User: The target is a bacterial protein with a DUF4298 domain, and the binder is an antibody Fv, numbered sequentially along each chain.

Target: MIDTVKAAPAMALSPQAGLLLTKIADTPDLETAMWKVLHDYTTLKIQQLSQQIKAFEQKWCMSFEEFAQRCEEGTLGQDPYAYEVESDFWEWEKAVTLLAHYEALRARWM

Starting binder: VH: EVQLVQSGAEVKKPGESLKISCKASGYIFTLSYIGWVRQMPGKGLEWMGIIFPGIDSTRYSPSFQGQVTISADKSISTAYLQWSSLKASDTAMYYCARRTLDIPALDYWGQGTLVTVSS VL: DIQMTQSPSSLSASVGDRVTITCQASQDFRYSRNWYQQKPGKAPKLLIYDASNLHTGVPSRFSGSGSGTDFTLTISSLQPEDIATYYCQQETFRGRATFGQGTKVEIK

Predicted structure:
């Protein structure tokens, strides 16, 4: 019974995927190509998330920590349950969380 | 595969404390929420609260605020629901369920933990 | 507080029938609108998320629609395995949620 065994994911690459990776990374070496794509993707995601967070900081003129605190305390200066506020809270929280995740991946693996 | 495995059934007396667990696997624990749902015998589903372990953020239904504590241990991918002093009215089935950052719903559920509180 | 009211509270239908369950929220906050199925003795299972999106592995006879305060779950051709209680749910973006009282579906 192997219901608790944890296994690393494994897959075979199709010839199409392998060729595409080498073209994207401009190298014939598949392993080098894969790591370059992973590194570049992670870097782009960090840049995208950082830009999104900066846009929220500019819109609200505060950090996410302060925004969340003001929503909780009712000191934001507008209805914290309004659609715009609730939607921004969730998207900002998501961006902060994902940024921390990708930064940790970069620090540990790259 | 996503799994949420809850701790076993509990039989308790009023006034006793209890902490039940929900162990997650098959996904990145810190990138999703864990919600807790009560179902009293023969009744519907009641949302109790949710935790976002990635930033240690916890939110409660007004009906459950101050009545229970929701927590998590990121090192073992486990969420908890805790009572300091059980009441007979806490007799119910308790489910944990995952909510991801992308799907705004409880997409995977634990098997449930039956808590029976009687004198 | 958001109140969620399902209609009907129970229904009985024949195999092959089209079944519609409606859910009405007390306010339109444009939150996600979800449907869950709970078979007797089992944990709930997500069917539809965000009004109309079918969750992975859910049969195509299930569909969801609606906006504002009203949304519906439709089973286009009821099957014996669809005997269950169905719950609607509305969830805020900050994760606060409310379930409807449930609709019990039985086969005639």
């Amino acid at each position: 019974m192997i219901d608790t065994v944890k296994a690393a994911p494994a897959m075979a690459l199709s010839p199409q995927a392998g060729l595409l990776l080498t073209k994207i990374a401009d190298t014939p070496d598949l392993e080098t190509a894969m790591w370059k794509v992973l590194h570049d993707y992670t870097t782009l995601k960090i840049q995208q998330l950082s830009q999104q967070i900066k846009a929220f900081e500019q819109k609200w003129c505060m950090s996410f920590e302060e925004f969340a605190q003001r929503c909780e305390e009712g000191t934001l200066g507008q209805d914290p349950y309004a659609y715009e506020v609730e939607s921004d809270f969730w998207e900002w929280e998501k961006a902060v969380t994902l940024l921390a995740h990708y930064e940790a991946l970069r620090a540990r693996w790259m | 595969e996503v799994q949420l495995v809850q701790s076993g059934a509990e039989v308790k007396k009023p006034g006793e404390s209890l902490k039940i667990s929900c162990k997650a696997s098959g996904y990145i624990f810190t990138l999703s929420y864990i919600g807790w749902v009560r179902q009293m015998p023969g009744k519907g589903l009641e949302w109790m609260g949710i935790i976002f372990p990635g930033i240690d953020s916890t939110r409660y239904s007004p009906s459950f605020q101050g009545q229970v504590t929701i927590s998590a241990d990121k090192s073992i991918s486990t969420a908890y629901l805790q009572w300091s002093s059980l009441k007979a009215s806490d007799t119910a089935m308790y489910y944990c369920a995952r909510r991801t950052l992308d799907i705004p719903a409880l997409d995977y559920w634990g098997q449930g933990t039956l808590v029976t509180v009687s004198s | 507080d958001i109140q969620m009211t399902q209609s009907p509270s129970s229904l009985s239908a024949s195999v092959g029938d089209r079944v519609t369950i409606t859910c009405q929220a007390s306010q339109d906050f444009r939150y996600s609108r979800n449907w869950y199925q709970q078979k007797p003795g089992k944990a709930p299972k997500l069917l539809i998320y965000d009004a109309s999106n079918l969750h992975t592995g859910v049969p195509s006879r299930f569909s969801g629609s609606g906006s504002g305060t009203d949304f519906t779950l439709t089973i286009s051709s009821l099957q014996p395995e669809d005997i269950a209680t169905y719950y609607c749910q509305q969830e805020t973006f900050r994760g606060r949620a409310t379930f409807g009282q449930g609709t019990k579906v039985e086969i005639k």

Where does the binder sit?

Expert: On a mostly helical surface, where the target's Y83, F89 and W90 lie among the charged E86, E93 and K94, with T97, L98 and H101 farther along. All structures and binding outcomes here are computed, not measured. The starting design is the first template.

User: Do VL F29Y and Y31H make the binder less effective?

Expert: No, it is predicted to be about equally effective. In CDR-L1, position 29 trades a faint contact with the target's Y81 for one with Y83. Position 31, which grazed E86, now rests against Y83. The ring swaps seem merely to shuffle contacts, and the template stays.

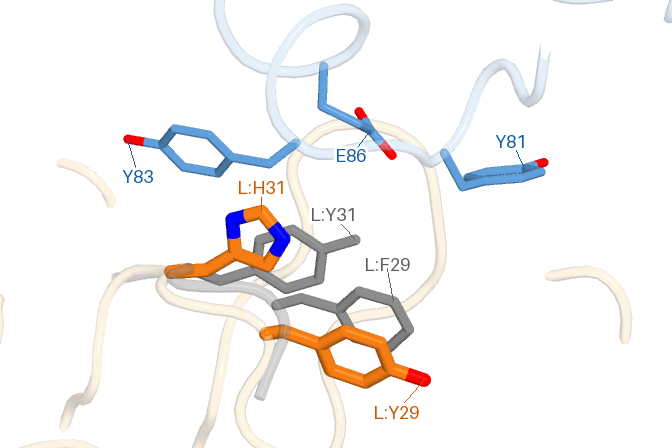
VL F29Y and Y31H near target Y81, Y83 and E86, with old side chains gray, new ones orange and target residues blue. Throughout, dashed lines are the polar contacts of just the one model drawn; the text follows the consensus of the predictions, so the two can differ.

User: Is the variant with VH L31H and Y33F likely to gain or lose affinity?

Expert: It is predicted to lose affinity, and is dropped. In CDR-H1, L31 lies against the target's H101 and Y33 hydrogen-bonds to E93. Phenylalanine lacks the hydroxyl for that bond, which may matter, but the variant cannot be placed reliably and neither change is tested alone.

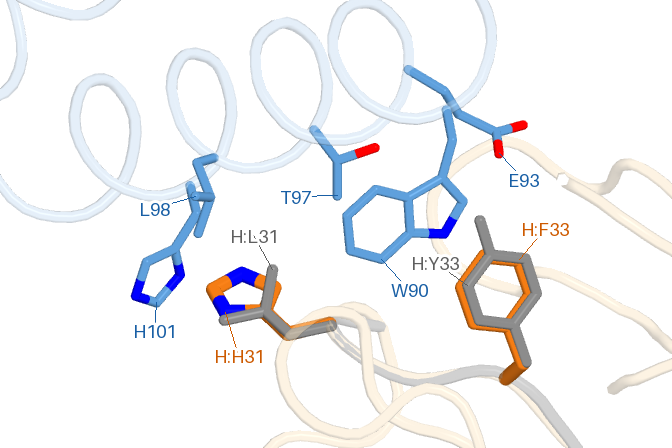
VH L31H and Y33F, laid onto the template's pose, near target W90, E93, T97 and H101.

User: How would VH Y33K and R59K change the interaction?

Expert: They are predicted to strengthen it, and this becomes the template. K33 replaces tyrosine's hydrogen bond to the target's E93 with a salt bridge, while position 59, in CDR-H2, moves its salt bridge from E93 to E72. Giving each glutamate its own positive partner may outweigh VH L101 losing touch with the target's L98.

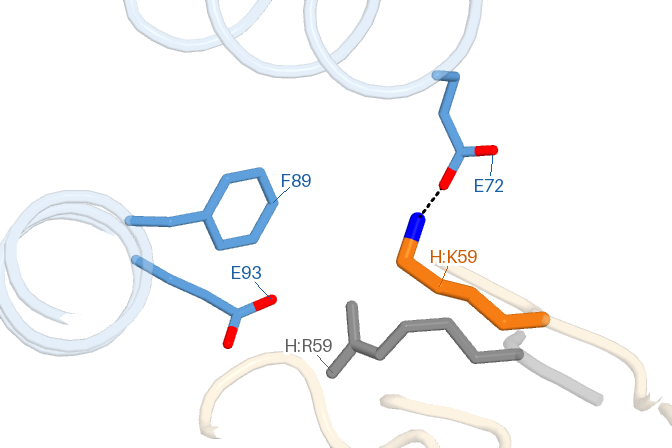
VH R59K with target E72, F89 and E93.

User: Does VL F93I weaken binding?

Expert: No, predicted binding is about the same. In CDR-L3, F93 touches the target's Y83, E86, S87 and W90. The smaller isoleucine keeps E86 and W90, plus the backbone hydrogen bond to E86, and VL R94 gains contact with the target's C71. The phenyl ring seems dispensable, but the template stays.

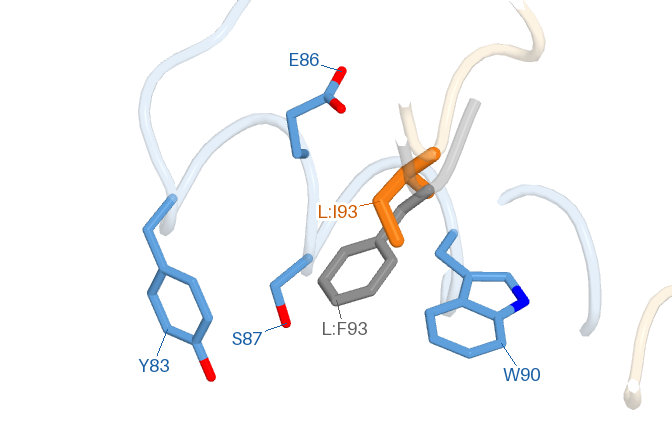
VL F93I with target Y83, E86, S87 and W90.

User: Would VH P104G with VL R94F gain or lose affinity?

Expert: The prediction is a loss, so both are discarded. In CDR-H3, P104 rests on the target's W90, which glycine hardly reaches. VL R94 forms a salt bridge with E86 and hydrogen-bonds to P80's backbone; phenylalanine offers only packing, against C71, E72 and F89. Either loss could be responsible.

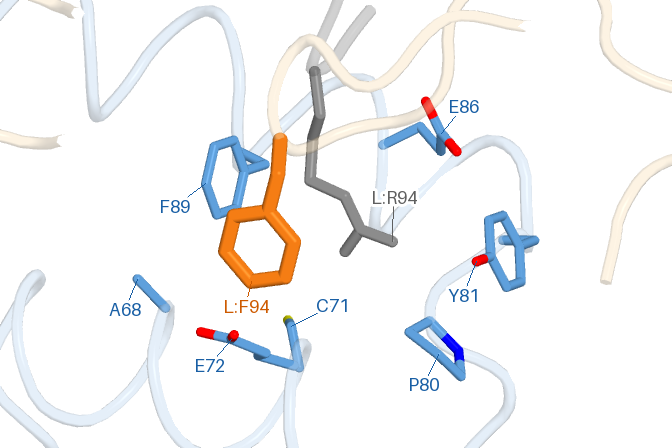
VL R94F with target C71, E72, P80, E86 and F89.

User: What would VH D102N and VL F93K do to the interaction?

Expert: They likely wouldn't change it in the model, so the template stays. Neutral N102 gives up the salt bridge to the target's K94 and only brushes it and W90. VL K93, like isoleucine, keeps the backbone bond to E86 and contact with E86 and W90. The bridge looks expendable here, unless the lysine compensates.

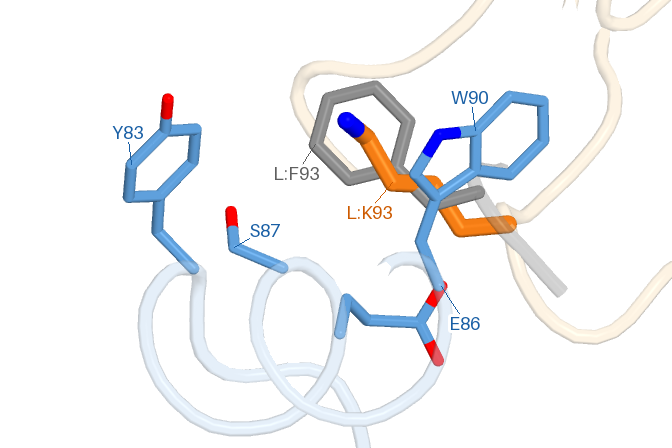
VL F93K with target Y83, E86, S87 and W90.

User: Is the binder less effective with VH R99L and L101Y?

Expert: No, it is expected to do about as well. In CDR-H3, R99 skims the target's W90, while leucine makes no lasting contact. L101 touches K94 and T97, with a backbone bond to W90; tyrosine lies against W90, E93 and K94 and hydrogen-bonds to E93. VL F93 loses its hold on E86, so gains and losses may cancel. Neither change is kept.

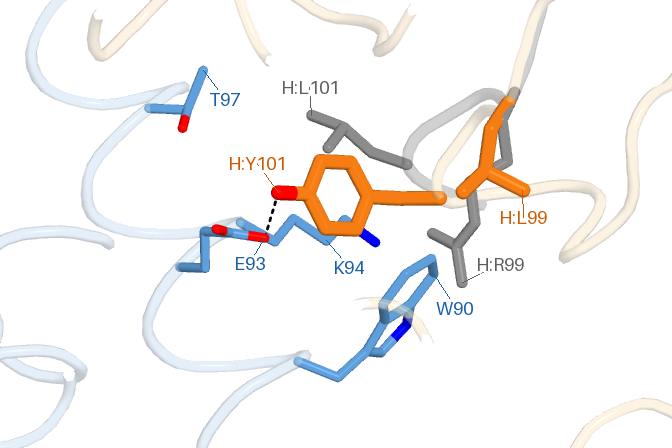
VH R99L and L101Y with target W90, E93, K94 and T97.

User: Is VH F52N likely to gain or lose affinity?

Expert: It is predicted to gain affinity, and becomes the template. In CDR-H2, phenylalanine lies against the target's E93 and T97 without satisfying their polar groups. Asparagine hydrogen-bonds to both, and nearby VH I55 gains contact with the target's V96. A small amide apparently suits this polar spot better than a hydrophobic ring.

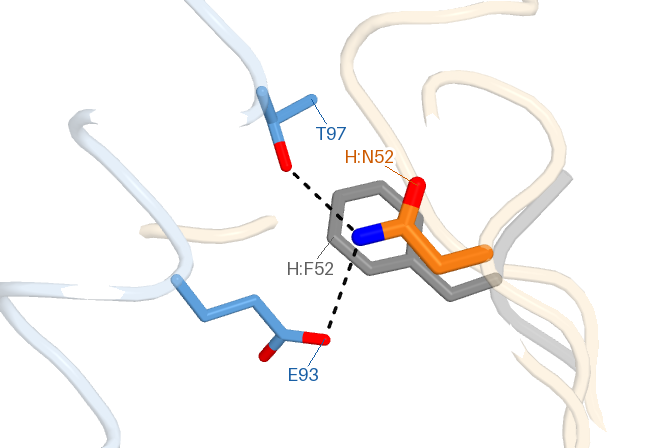
VH F52N with target E93 and T97.

User: How would VH K59R and VL F93H affect the interaction?

Expert: The model has them strengthening it, and both enter the template. The restored R59 loses lysine's salt bridge to the target's E72, barely reaching it or A68. H93 keeps contact with E86 and W90, gives up S87 and adds C71, P80 and F89, hydrogen-bonding to P80's backbone. A ring that both packs and hydrogen-bonds is a plausible cause, though histidine isn't tested alone.

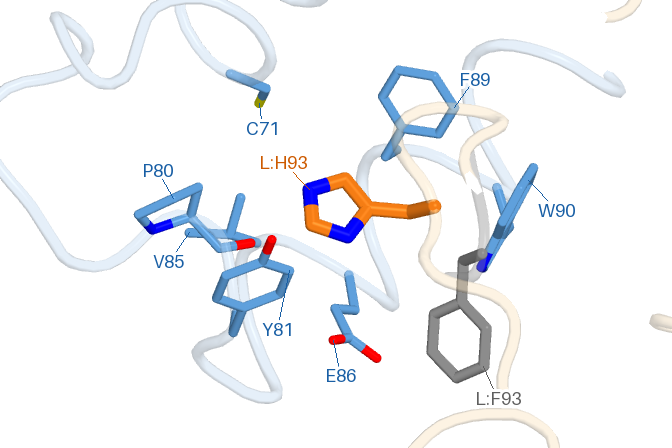
VL F93H, with the old binder laid onto the new pose, among target C71, P80, E86, F89 and W90.

User: Does VH T30I make the binder less effective?

Expert: Yes, less effective by prediction, so it is set aside. In CDR-H1, threonine just grazes the target's T97 and H101, whereas isoleucine settles against H101. That closer contact doesn't explain the loss.

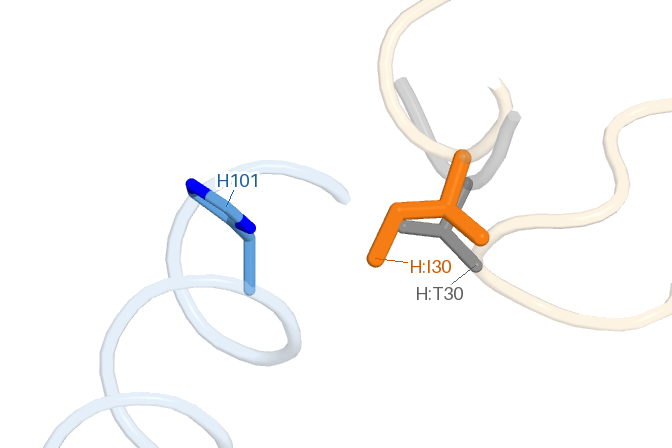
VH T30I with target H101.

User: Would VL R94H and R96H gain or lose affinity?

Expert: Likely neither; predicted affinity holds, and so does the template. R94 hydrogen-bonds to the target's Y81 and the backbone of C71 and E72; histidine bonds instead to E86 and P80's backbone. R96 has a salt bridge to E72, while H96 makes no consistent contact. The replacement bonds, plus a backbone bond from VH L101 to the target's W90, may offset the losses.

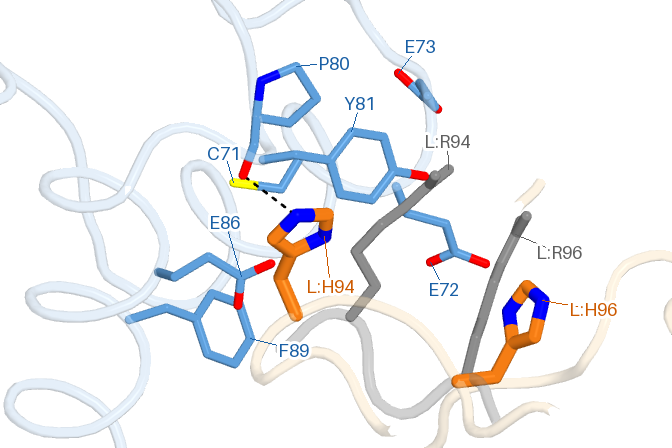
VL R94H and R96H with target C71, E72, P80, Y81 and E86.

User: How would VH T30E and K33Y change the interaction?

Expert: They are expected to strengthen it, and this becomes the template. E30 is as loosely engaged with the target's T97 and H101 as threonine. The restored Y33 swaps the E93 salt bridge for a hydrogen bond and adds packing against W90. VH I55 and L101 gain contacts and VL R94 forms a salt bridge with the target's E72, although VH N52 loses its bond to E93. Tyrosine's dual role may help in this altered setting, but the changes can't be separated.

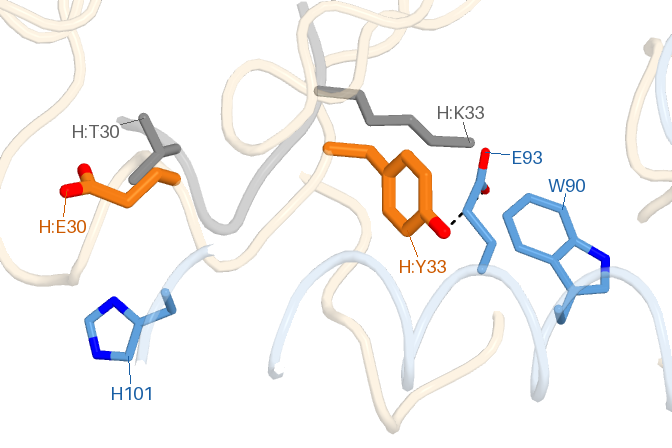
VH T30E and K33Y with target W90, E93 and H101.

User: Does VL E91M weaken binding?

Expert: Yes, predicted binding is weaker, and glutamate stays. In CDR-L3, E91 lies against the target's W90, whereas methionine finds no stable contact. VH Y33 and R99 also lose their packing against W90, despite gains elsewhere. Glutamate may help organize the side chains around that tryptophan.

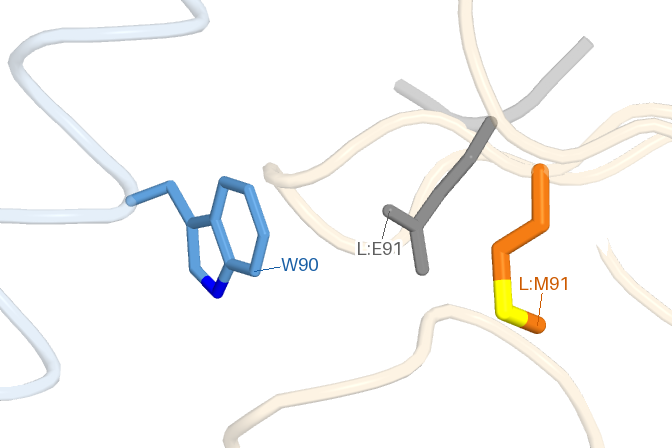
VL E91M with target W90.

User: Are VH L31S and VL R94K likely to gain or lose affinity?

Expert: They are predicted to lose it, and aren't kept. Serine is too short to match leucine's contact with the target's H101. VL K94 retains the charge and touches the target's E72 and Y81, but lacks arginine's salt bridge to E72. Either could account for the decline.

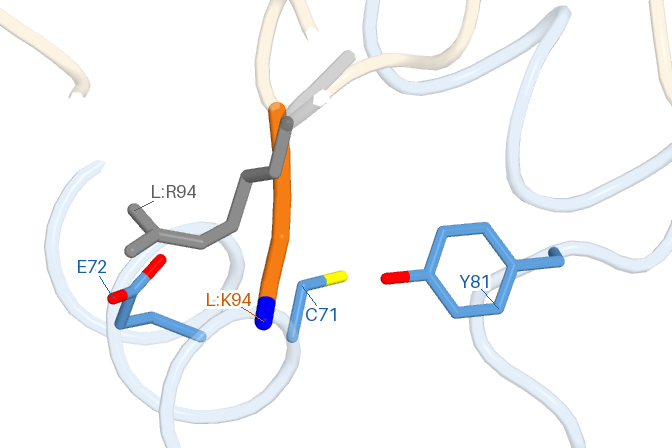
VL R94K with target C71, E72 and Y81.

User: What would VH R59S and D102G do to the interaction?

Expert: They would weaken it in the model, so the template stands. R59 now lies against the target's F89 and forms a salt bridge with E93; serine offers just a hydrogen bond to E72. Glycine abandons D102's salt bridge to K94, and VL H93 loses contact with the target's W90. The earlier tolerance of D102N hints that R59 matters more, without proving it.

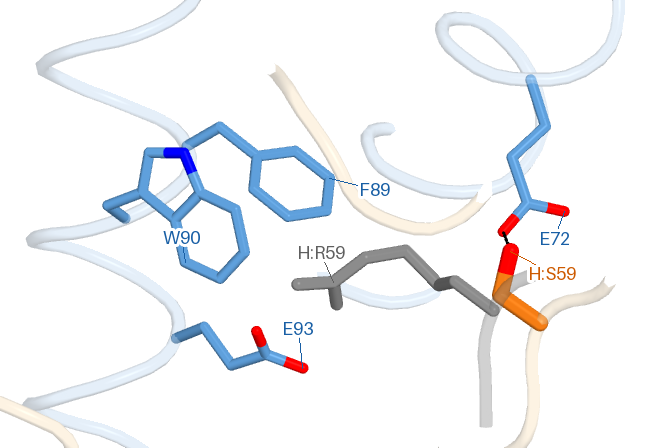
VH R59S with target E72, F89, W90 and E93.

User: Which design comes out best?

Expert: The template from round 12, predicted to bind far better than the start, with a confidently modelled interface. VH positions 33 and 59 return to their original residues, leaving VH T30E, VH F52N and VL F93H as the net changes.

Final binder: VH: EVQLVQSGAEVKKPGESLKISCKASGYIFELSYIGWVRQMPGKGLEWMGIINPGIDSTRYSPSFQGQVTISADKSISTAYLQWSSLKASDTAMYYCARRTLDIPALDYWGQGTLVTVSS VL: DIQMTQSPSSLSASVGDRVTITCQASQDFRYSRNWYQQKPGKAPKLLIYDASNLHTGVPSRFSGSGSGTDFTLTISSLQPEDIATYYCQQETHRGRATFGQGTKVEIK

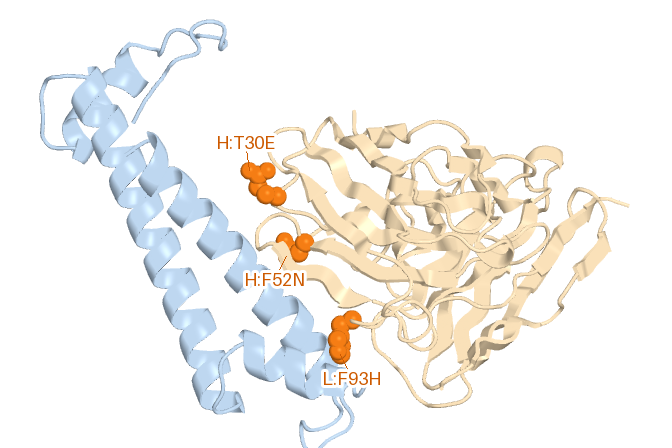
The whole final complex, with the target pale blue, the binder pale orange and side chains that differ from the start as orange spheres.

User: What does this target want from a binder?

Expert: The predictions favor enclosing the target's W90, here with VH Y33 and R99 and VL Y31, E91 and H93. Its E93 suits hydrogen-bond donors or positive charges: tyrosine or lysine at VH 33, and arginine at VH 59. A small amide at VH 52 suits T97, while hydrophobic VH L31, I55 and L101 cover the stretch from V96 to H101.

VL 93 tolerates varied side chains, with histidine in the best design reaching from C71 and P80 to E86 and F89. VL R94 pairs with the target's E72, and VH D102 with its K94, though that bridge seems less essential.

The predictions disfavor VH T30I and VL E91M individually. With less certainty, because the changes come in pairs, they argue against replacing VH L31, removing VH Y33's hydroxyl, shrinking VH 59, putting glycine at VH 102 or 104, or placing phenylalanine or lysine at VL 94.